# Reshaping a nanobody against Pseudomonas fluorescens PFLU_5725

Our target was PFLU_5725, a UPF0312 family protein from Pseudomonas fluorescens. The site lay mostly across neighbouring β-strands, where small side chains sat among aspartates and lysines.

The target sequence: ADYKIDKEGQHAFIDWKISHLGYSYIHGTFKDWDGTFSWDAAKPETSKIAVDVKTASLWSNHAERDKHIASKDFLDVAKFADAKFVSTAVKSTGEKTADVTGDLTFHGVTKPVTFKATFNGEGKDPWGGERAGFNAKTTVNLNDFGIKGPGPSSQTVDLDISLEGVKQK

The starting nanobody: QVQLVESGGGLVQAGGTLKLSCAASGSISNIYVFAWYRQAPGKQRELVASIFITGYIDYADSVKGRFTISKDNAENTLYLRMNSLKPEDTAVYYCKASNGFFKDSPDYWGQGTQVTVSS

Computed backbone of the complex, before any changes:
């Protein structure tokens, strides 16, 4: 079945975290993104996912830090307005788990990235529709995308995605 | 760069069927949405149907149940099968490809193909 990510209801989170000096993590999100996916519980390997993220929608709970992340030093959101993901392969790894591999375009660079995805459940919603819920996680090396991290402990970013898809009628 | 070439338009009597094709070439791996639009004389261009790279499909209310959008990924060709055609379906039909889900995404357009439905 085909699904739209629930952007209107804001049941769609891309959360990121990056180490600060090795002592703690800075947590953030991207607030504006959209996507679609196909998924069949009987044949999860046939799934397809496509996502588009507005990079300027980043948030780290600190206005000056957000400006710096958005600048040419890091994301350069004025030049690279979108980050994009299109799946290339889905491989079941367990009853409710799969590896979702796809091409991530980020900071003008396209590289394969694999997310570990978990199916949480599906069913009717209170608005006359049907939904399917997923979590997905990966770690991205900023250098792979031409971004020099702010320090030696801050070269990788953990991504944590939580979403509901609304089933096509 | 993406190039789109439509074909399959023509003159058909009301109640008839046509199948439009749109051959896509170039850097098409970045395309998230393919769509058909149409423009009747004196009217604004309107969405007819769209198909997302994942298989999600939308139709305009005026064509639901009569038109079918599909895509052959091996041939990189977008189709619109139009059944039960009406005179109000008369328009130039355009193929569109979009590089994202947002309105500010780069778009590519074909040159259009004329569909004329006679009563």
């Amino acid at each position: 079945a085909d699904y739209k990510i629930d952007k209107e209801g804001q049941h769609a989170f891309i959360d990121w975290k990056i180490s600060h000096l090795g002592y703690s993590y800075i947590h953030g999100t991207f607030k504006d993104w959209d996507g679609t996916f196909s998924w069949d519980a009987a044949k999860p390997e046939t799934s397809k996912i496509a996502v588009d993220v507005k990079t300027a929608s980043l948030w780290s709970n600190h206005a000056e830090r957000d400006k710096h992340i958005a600048s040419k030093d890091f994301l350069d959101v004025a030049k690279f307005a979108d980050a994009k993901f299109v799946s290339t392969a889905v491989k079941s790894t367990g009853e409710k788990t799969a590896d979702v591999t796809g091409d991530l375009t980020f900071h003008g660079v396209t590289k394969p990235v694999t997310f570990k995805a978990t199916f949480n459940g599906e069913g009717k919603d209170p608005w006359g529709g049907e939904r399917a819920g997923f979590n997905a996680k990966t770690t991205v090396n900023l250098n792979d995308f031409g971004i020099k991290g702010p320090g030696p402990s801050s070269q990788t970013v953990d991504l944590d995605i939580s979403l509901e898809g609304v089933k096509q009628k | 760069q993406v190039q789109l070439v439509e074909s399959g338009g023509g003159l058909v009597q009301a109640g008839g069927t046509l199948k439009l094709s749109c051959a896509a070439s170039g850097s098409i791996s970045n395309i998230y949405v393919f769509a058909w639009y149409r423009q009747a004389p004196g009217k604004q261009r309107e969405l007819v149907a769209s198909i997302f790279i994942t298989g999600y499909i939308d139709y305009a209310d005026s064509v639901k149940g009569r038109f079918t959008i599909s895509k052959d990924n091996a041939e990189n060709t977008l189709y619109l099968r139009m059944n039960s055609l009406k005179p109000e379906d008369t328009a130039v039909y355009y193929c569109k490809a979009s590089n994202g889900f947002f309105k500010d995404s780069p778009d590519y357009w074909g040159q259009g193909t004329q569909v004329t439905v006679s009563s």

Numbering runs sequentially along each chain, without an antibody scheme. Every structure, and every verdict on a sequence change, came from computer prediction rather than measurement. Each mutant was built on, and compared with, the best design so far, which I'll call the baseline.

## 1. Y56->N

Let's begin in the binder's CDR2, where Y56 lay against target D2, Y3, K4, T36 and Q168. Swapping it for asparagine was predicted to impair binding severely.

The model found no convincing placement for this mutant. A short amide probably could not cover the surface that the ring had spanned.

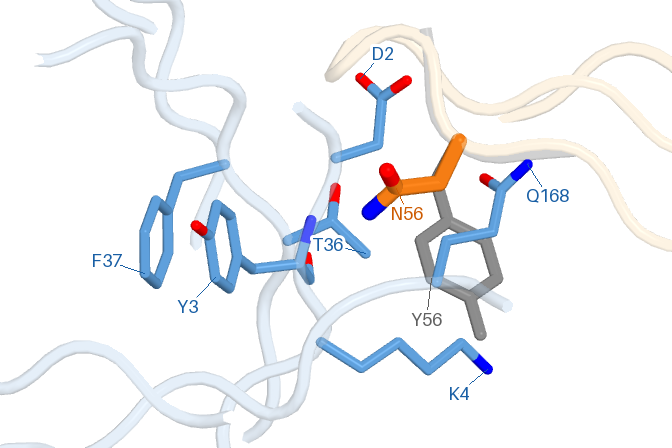
Binder Y56->N is overlaid on the baseline pose near target D2, Y3, K4 and Q168, with the old side chain gray, the new one orange and target residues blue. Only one of the repeated predictions is pictured each time, with dashes for its possible hydrogen bonds; some don't hold up in repeat predictions, and the text doesn't count them.

## 2. Y32->F

In CDR1, Y32 rested on target A50, V51, K84 and V86 and hydrogen-bonded to the backbone of V51 and F85. Phenylalanine removed only its hydroxyl. This mutant was expected to be a stronger binder and became the baseline.

The ring kept its packing while the hydrogen bonds disappeared. Perhaps those bonds had not repaid the cost of stripping water from a hydroxyl on this rather nonpolar patch.

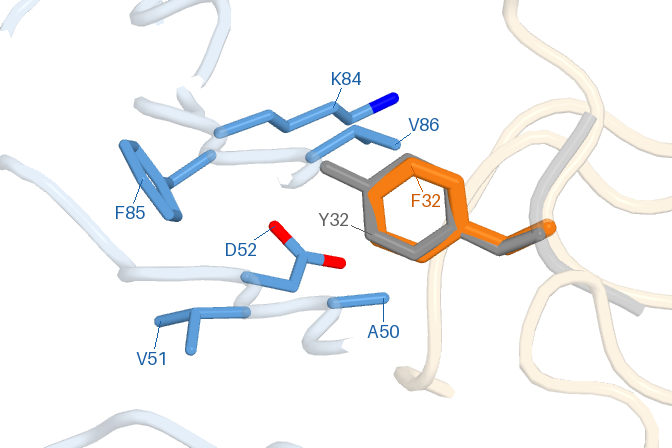
Binder Y32->F is shown beside target A50, V51, K84, F85 and V86.

## 3. F32->I

What about isoleucine in place of that same ring, which still covered target A50, V51, K84 and V86? The swap was predicted to stabilize the complex, and it was carried forward.

I32 only grazed target A50 and K84, but CDR2 picked up contacts: binder I53 with target A50, T54 with F37, and Y56 with Y3. The smaller side chain may have let that loop settle closer.

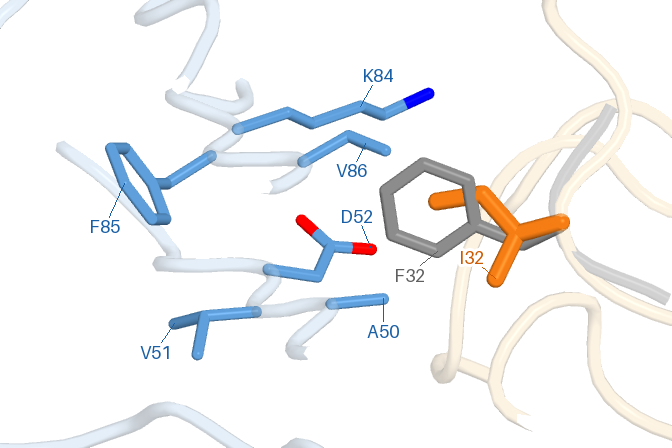
Binder F32->I is shown near target A50, V51, K84 and V86.

## 4. N99->D

Over in CDR3, N99 hydrogen-bonded through its backbone to target K84. Aspartate offered a similar shape with a negative charge. By the model, this mutant was far less likely to bind, so the baseline stayed.

No reliable pose emerged. You might have expected an acid to suit a lysine, and a backbone bond doesn't explain the loss. Possibly the site's own aspartates repelled the charge, or the loop needed the amide.

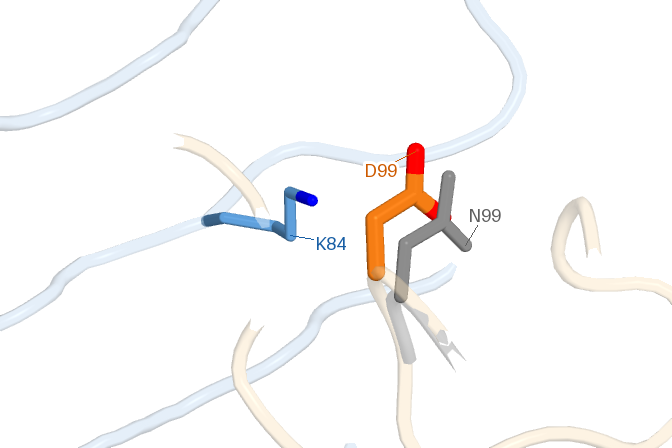
Binder N99->D is shown with target K84.

## 5. D104->R

Further along CDR3, D104 formed a salt bridge with target K54, and arginine reversed its charge. The prediction was a greatly destabilized complex.

The binder could no longer be placed with confidence. Most likely an attraction had become a repulsion between two positive side chains.

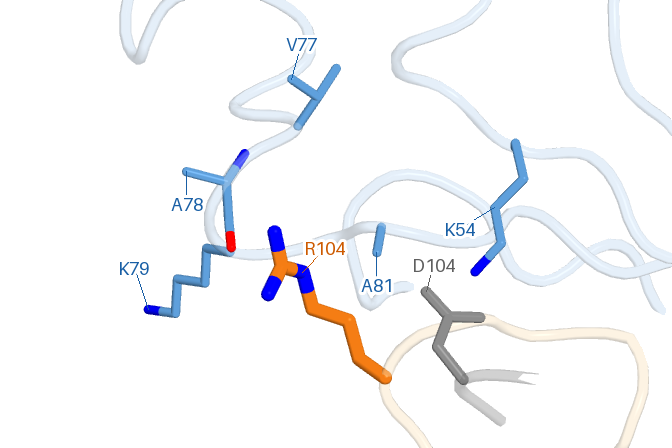
Binder D104->R is laid onto the baseline pose near target K54, V77, A78 and K79.

## 6. Y56->L and F101->H

Here two swaps came together. Leucine replaced Y56, on its patch around target Y3 and K4. Histidine replaced F101, which covered target D34, G35, T36, A50, V51 and D52 and made a backbone hydrogen bond to that D52. The pair was expected to give a much weaker binder and was dropped.

The docking became uncertain. Leucine lacks a flat ring and histidine is smaller and more polar than phenylalanine, so either could have spoiled the packing.

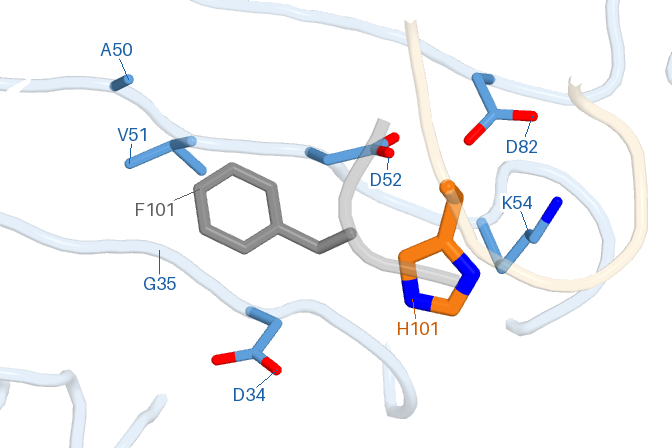
Binder F101->H is overlaid on the baseline pose by target D34, G35, A50 and D52.

## 7. T54->S

In CDR2, T54 hydrogen-bonded to target T36 and nestled against T36, F37, K48, I49 and A50. Serine kept the hydroxyl and gave up a methyl group. Predicted binding suffered badly.

No trustworthy arrangement remained. The methyl probably filled space against the strands and helped aim the hydroxyl.

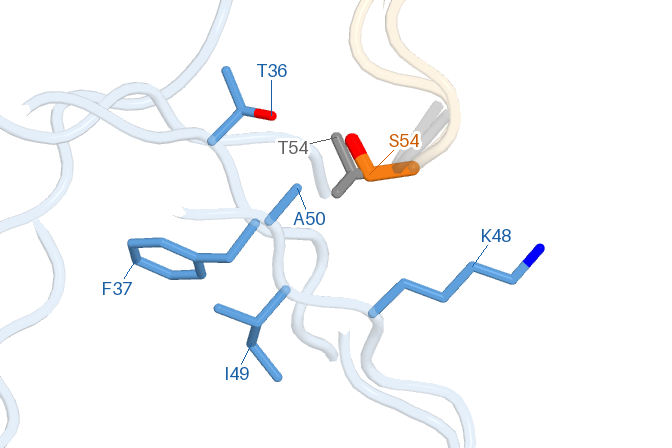
Binder T54->S is laid onto the baseline pose among target T36, F37, K48, I49 and A50.

## 8. F102->V

Back in CDR3, F102 leaned on target D32, W33, D52 and K54. With valine there, the model judged binding much less likely.

It settled on no dependable pose. Valine is hydrophobic too, but was presumably too short to reach across this patch.

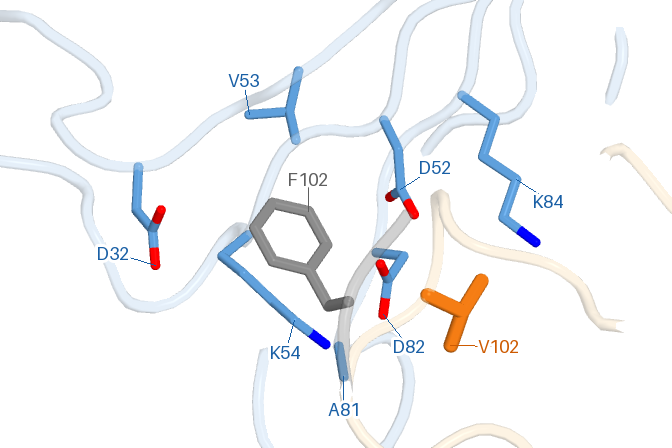
Binder F102->V is overlaid on the baseline pose near target D32, D52, V53 and K54.

## 9. G100->D

The binder's G100 only brushed target D52 and K84. Giving it an aspartate side chain was predicted to destabilize the complex sharply.

The binding mode was left unresolved. The acid may have clashed with target D52, or the loop may have needed glycine's small size and backbone freedom.

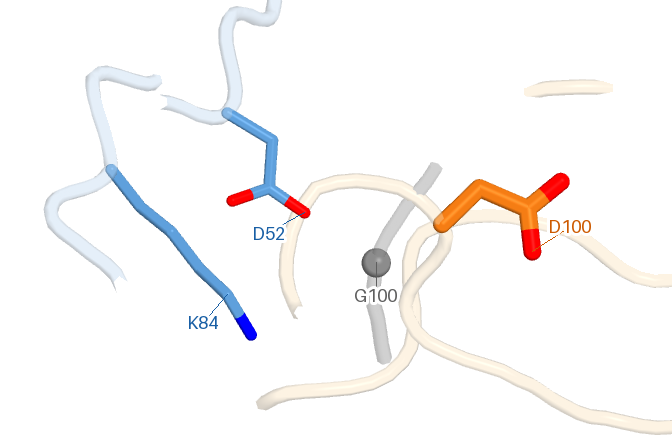
Binder G100->D is laid onto the baseline pose beside target D52 and K84.

## 10. F102->S

This mutant put a small, polar serine where the F102 ring met target D32, W33, D52 and K54. A far weaker binder was expected.

The model offered no credible complex. As with valine, losing the ring's broad surface seemed the likely cause.

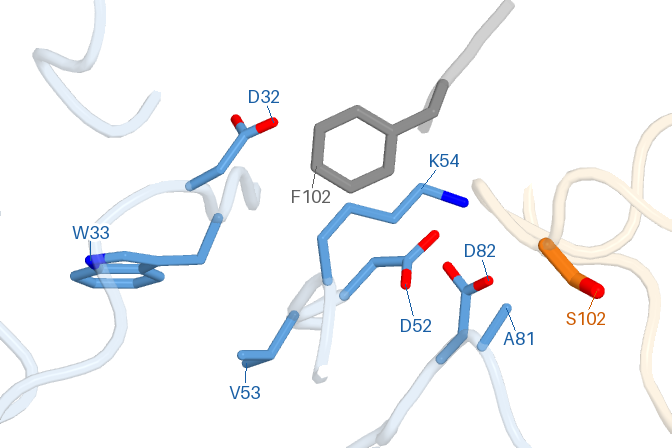
Binder F102->S is overlaid on the baseline pose near target D32, W33, D52 and K54.

## 11. G100->E

Glutamate, one carbon longer than aspartate, then replaced G100 at its light contact with target D52 and K84. The swap was predicted to impair binding heavily.

Again the pose was uncertain. Since both substitutes were acidic, we couldn't tell whether the trouble was charge or having any side chain at all.

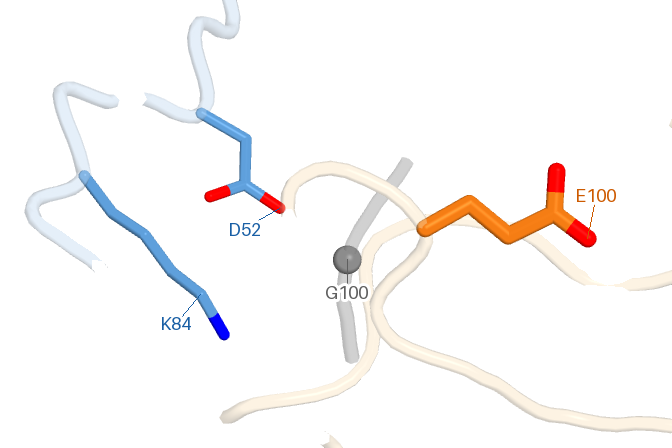
Binder G100->E is laid onto the baseline pose beside target D52 and K84.

## 12. N99->E and F102->N

Glutamate replaced N99, the backbone partner of target K84, while asparagine replaced F102 over target D32, W33, D52 and K54. Together they made binding far less likely, by the model.

No firm placement was found. An acid at 99 and a smaller residue at 102 had each fared poorly alone, so both may have contributed.

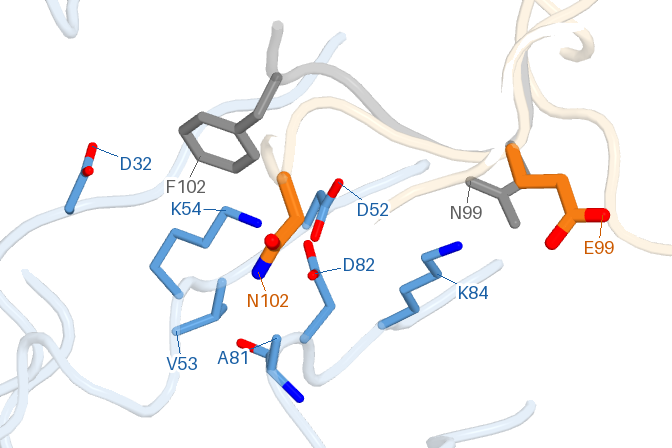
Binder N99->E and F102->N are overlaid on the baseline pose near target D32, D52, K54 and K84.

## 13. F102->L

Leucine brought a bulkier aliphatic side chain to the spot where F102 touched target D32, W33, D52 and K54. The complex was predicted to be much less stable, and the baseline held.

This time we had contacts to inspect. L102 packed against target D52, V53 and K54 but no longer against D32 or W33, and binder D104 lost its salt bridge to K54. The ring apparently both spanned the patch and helped position the loop.

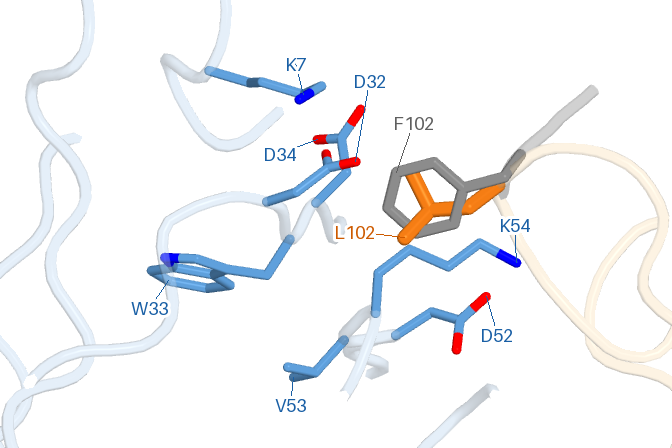
Binder F102->L is shown among target D32, W33, D52, V53 and K54.

## 14. F101->W

F101 lay over the target's D34 to T36 and A50 to D52 stretches, with its backbone bonded to D52. Tryptophan enlarged the ring. This mutant was expected to bind far more weakly.

Its position could not be pinned down. Plausibly, phenylalanine fitted the shallow space over target G35 and A50, and the larger indole did not.

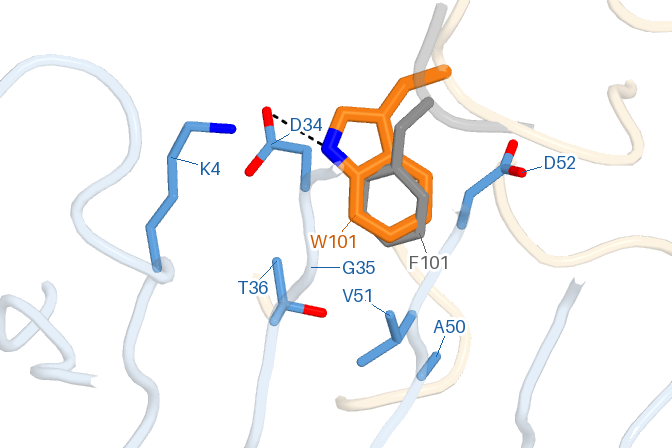
Binder F101->W is shown near target D34, G35, T36, A50 and D52.

## 15. F52->D and I57->L

In CDR2, aspartate replaced the binder's F52, which by now touched only target T36. Leucine replaced I57, whose backbone hydrogen-bonded to target Q168. The pair was predicted to improve binding and became the baseline.

Binder D52 still packed on target T36 and added a hydrogen bond to it. L57 kept the bond to Q168, while binder I53 lost touch with target A50. The new polar contact may have helped, but neither swap was tried alone, so neither can take the credit.

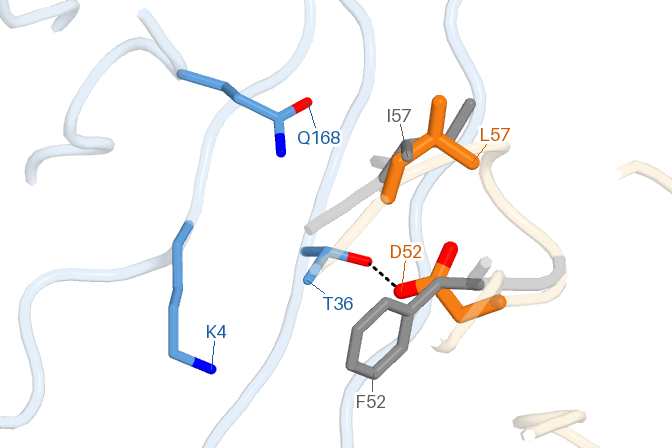
Binder F52->D and I57->L are shown with target K4, T36 and Q168.

## The best design and what the target favored

That last mutant was the best overall, combining Y32->I, F52->D and I57->L. It was expected to be a far stronger binder than the starting nanobody, although its modelled interface was only moderately confident.

The final sequence: QVQLVESGGGLVQAGGTLKLSCAASGSISNIIVFAWYRQAPGKQRELVASIDITGYLDYADSVKGRFTISKDNAENTLYLRMNSLKPEDTAVYYCKASNGFFKDSPDYWGQGTQVTVSS

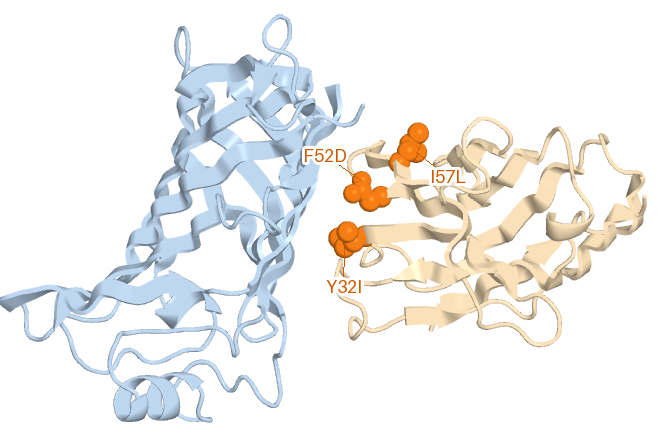
The final complex shows the target in pale blue and the binder in pale orange, with side chains that differ from the start as orange spheres.

So what did this target want? The predictions favored an interface carried by CDR2 and CDR3. In CDR2, that meant an aromatic Y56 over target D2, Y3 and K4, and T54, with both hydroxyl and methyl, at target T36 and its neighbours. In CDR3, it meant phenylalanine at 101 over target G35 and A50, another at 102 reaching target D32 and W33, and an acidic D104 facing target K54. A neutral N99 and a tiny G100 were preferred to acids.

There was room for change elsewhere. Binder position 32 did best with a smaller hydrophobic residue that hardly touched the target, and aspartate at 52 was favored in company with leucine at 57. The predictions argued against shrinking binder residues 54, 56 or 102, enlarging 101, placing acids at 99 or 100, and putting a positive charge at 104.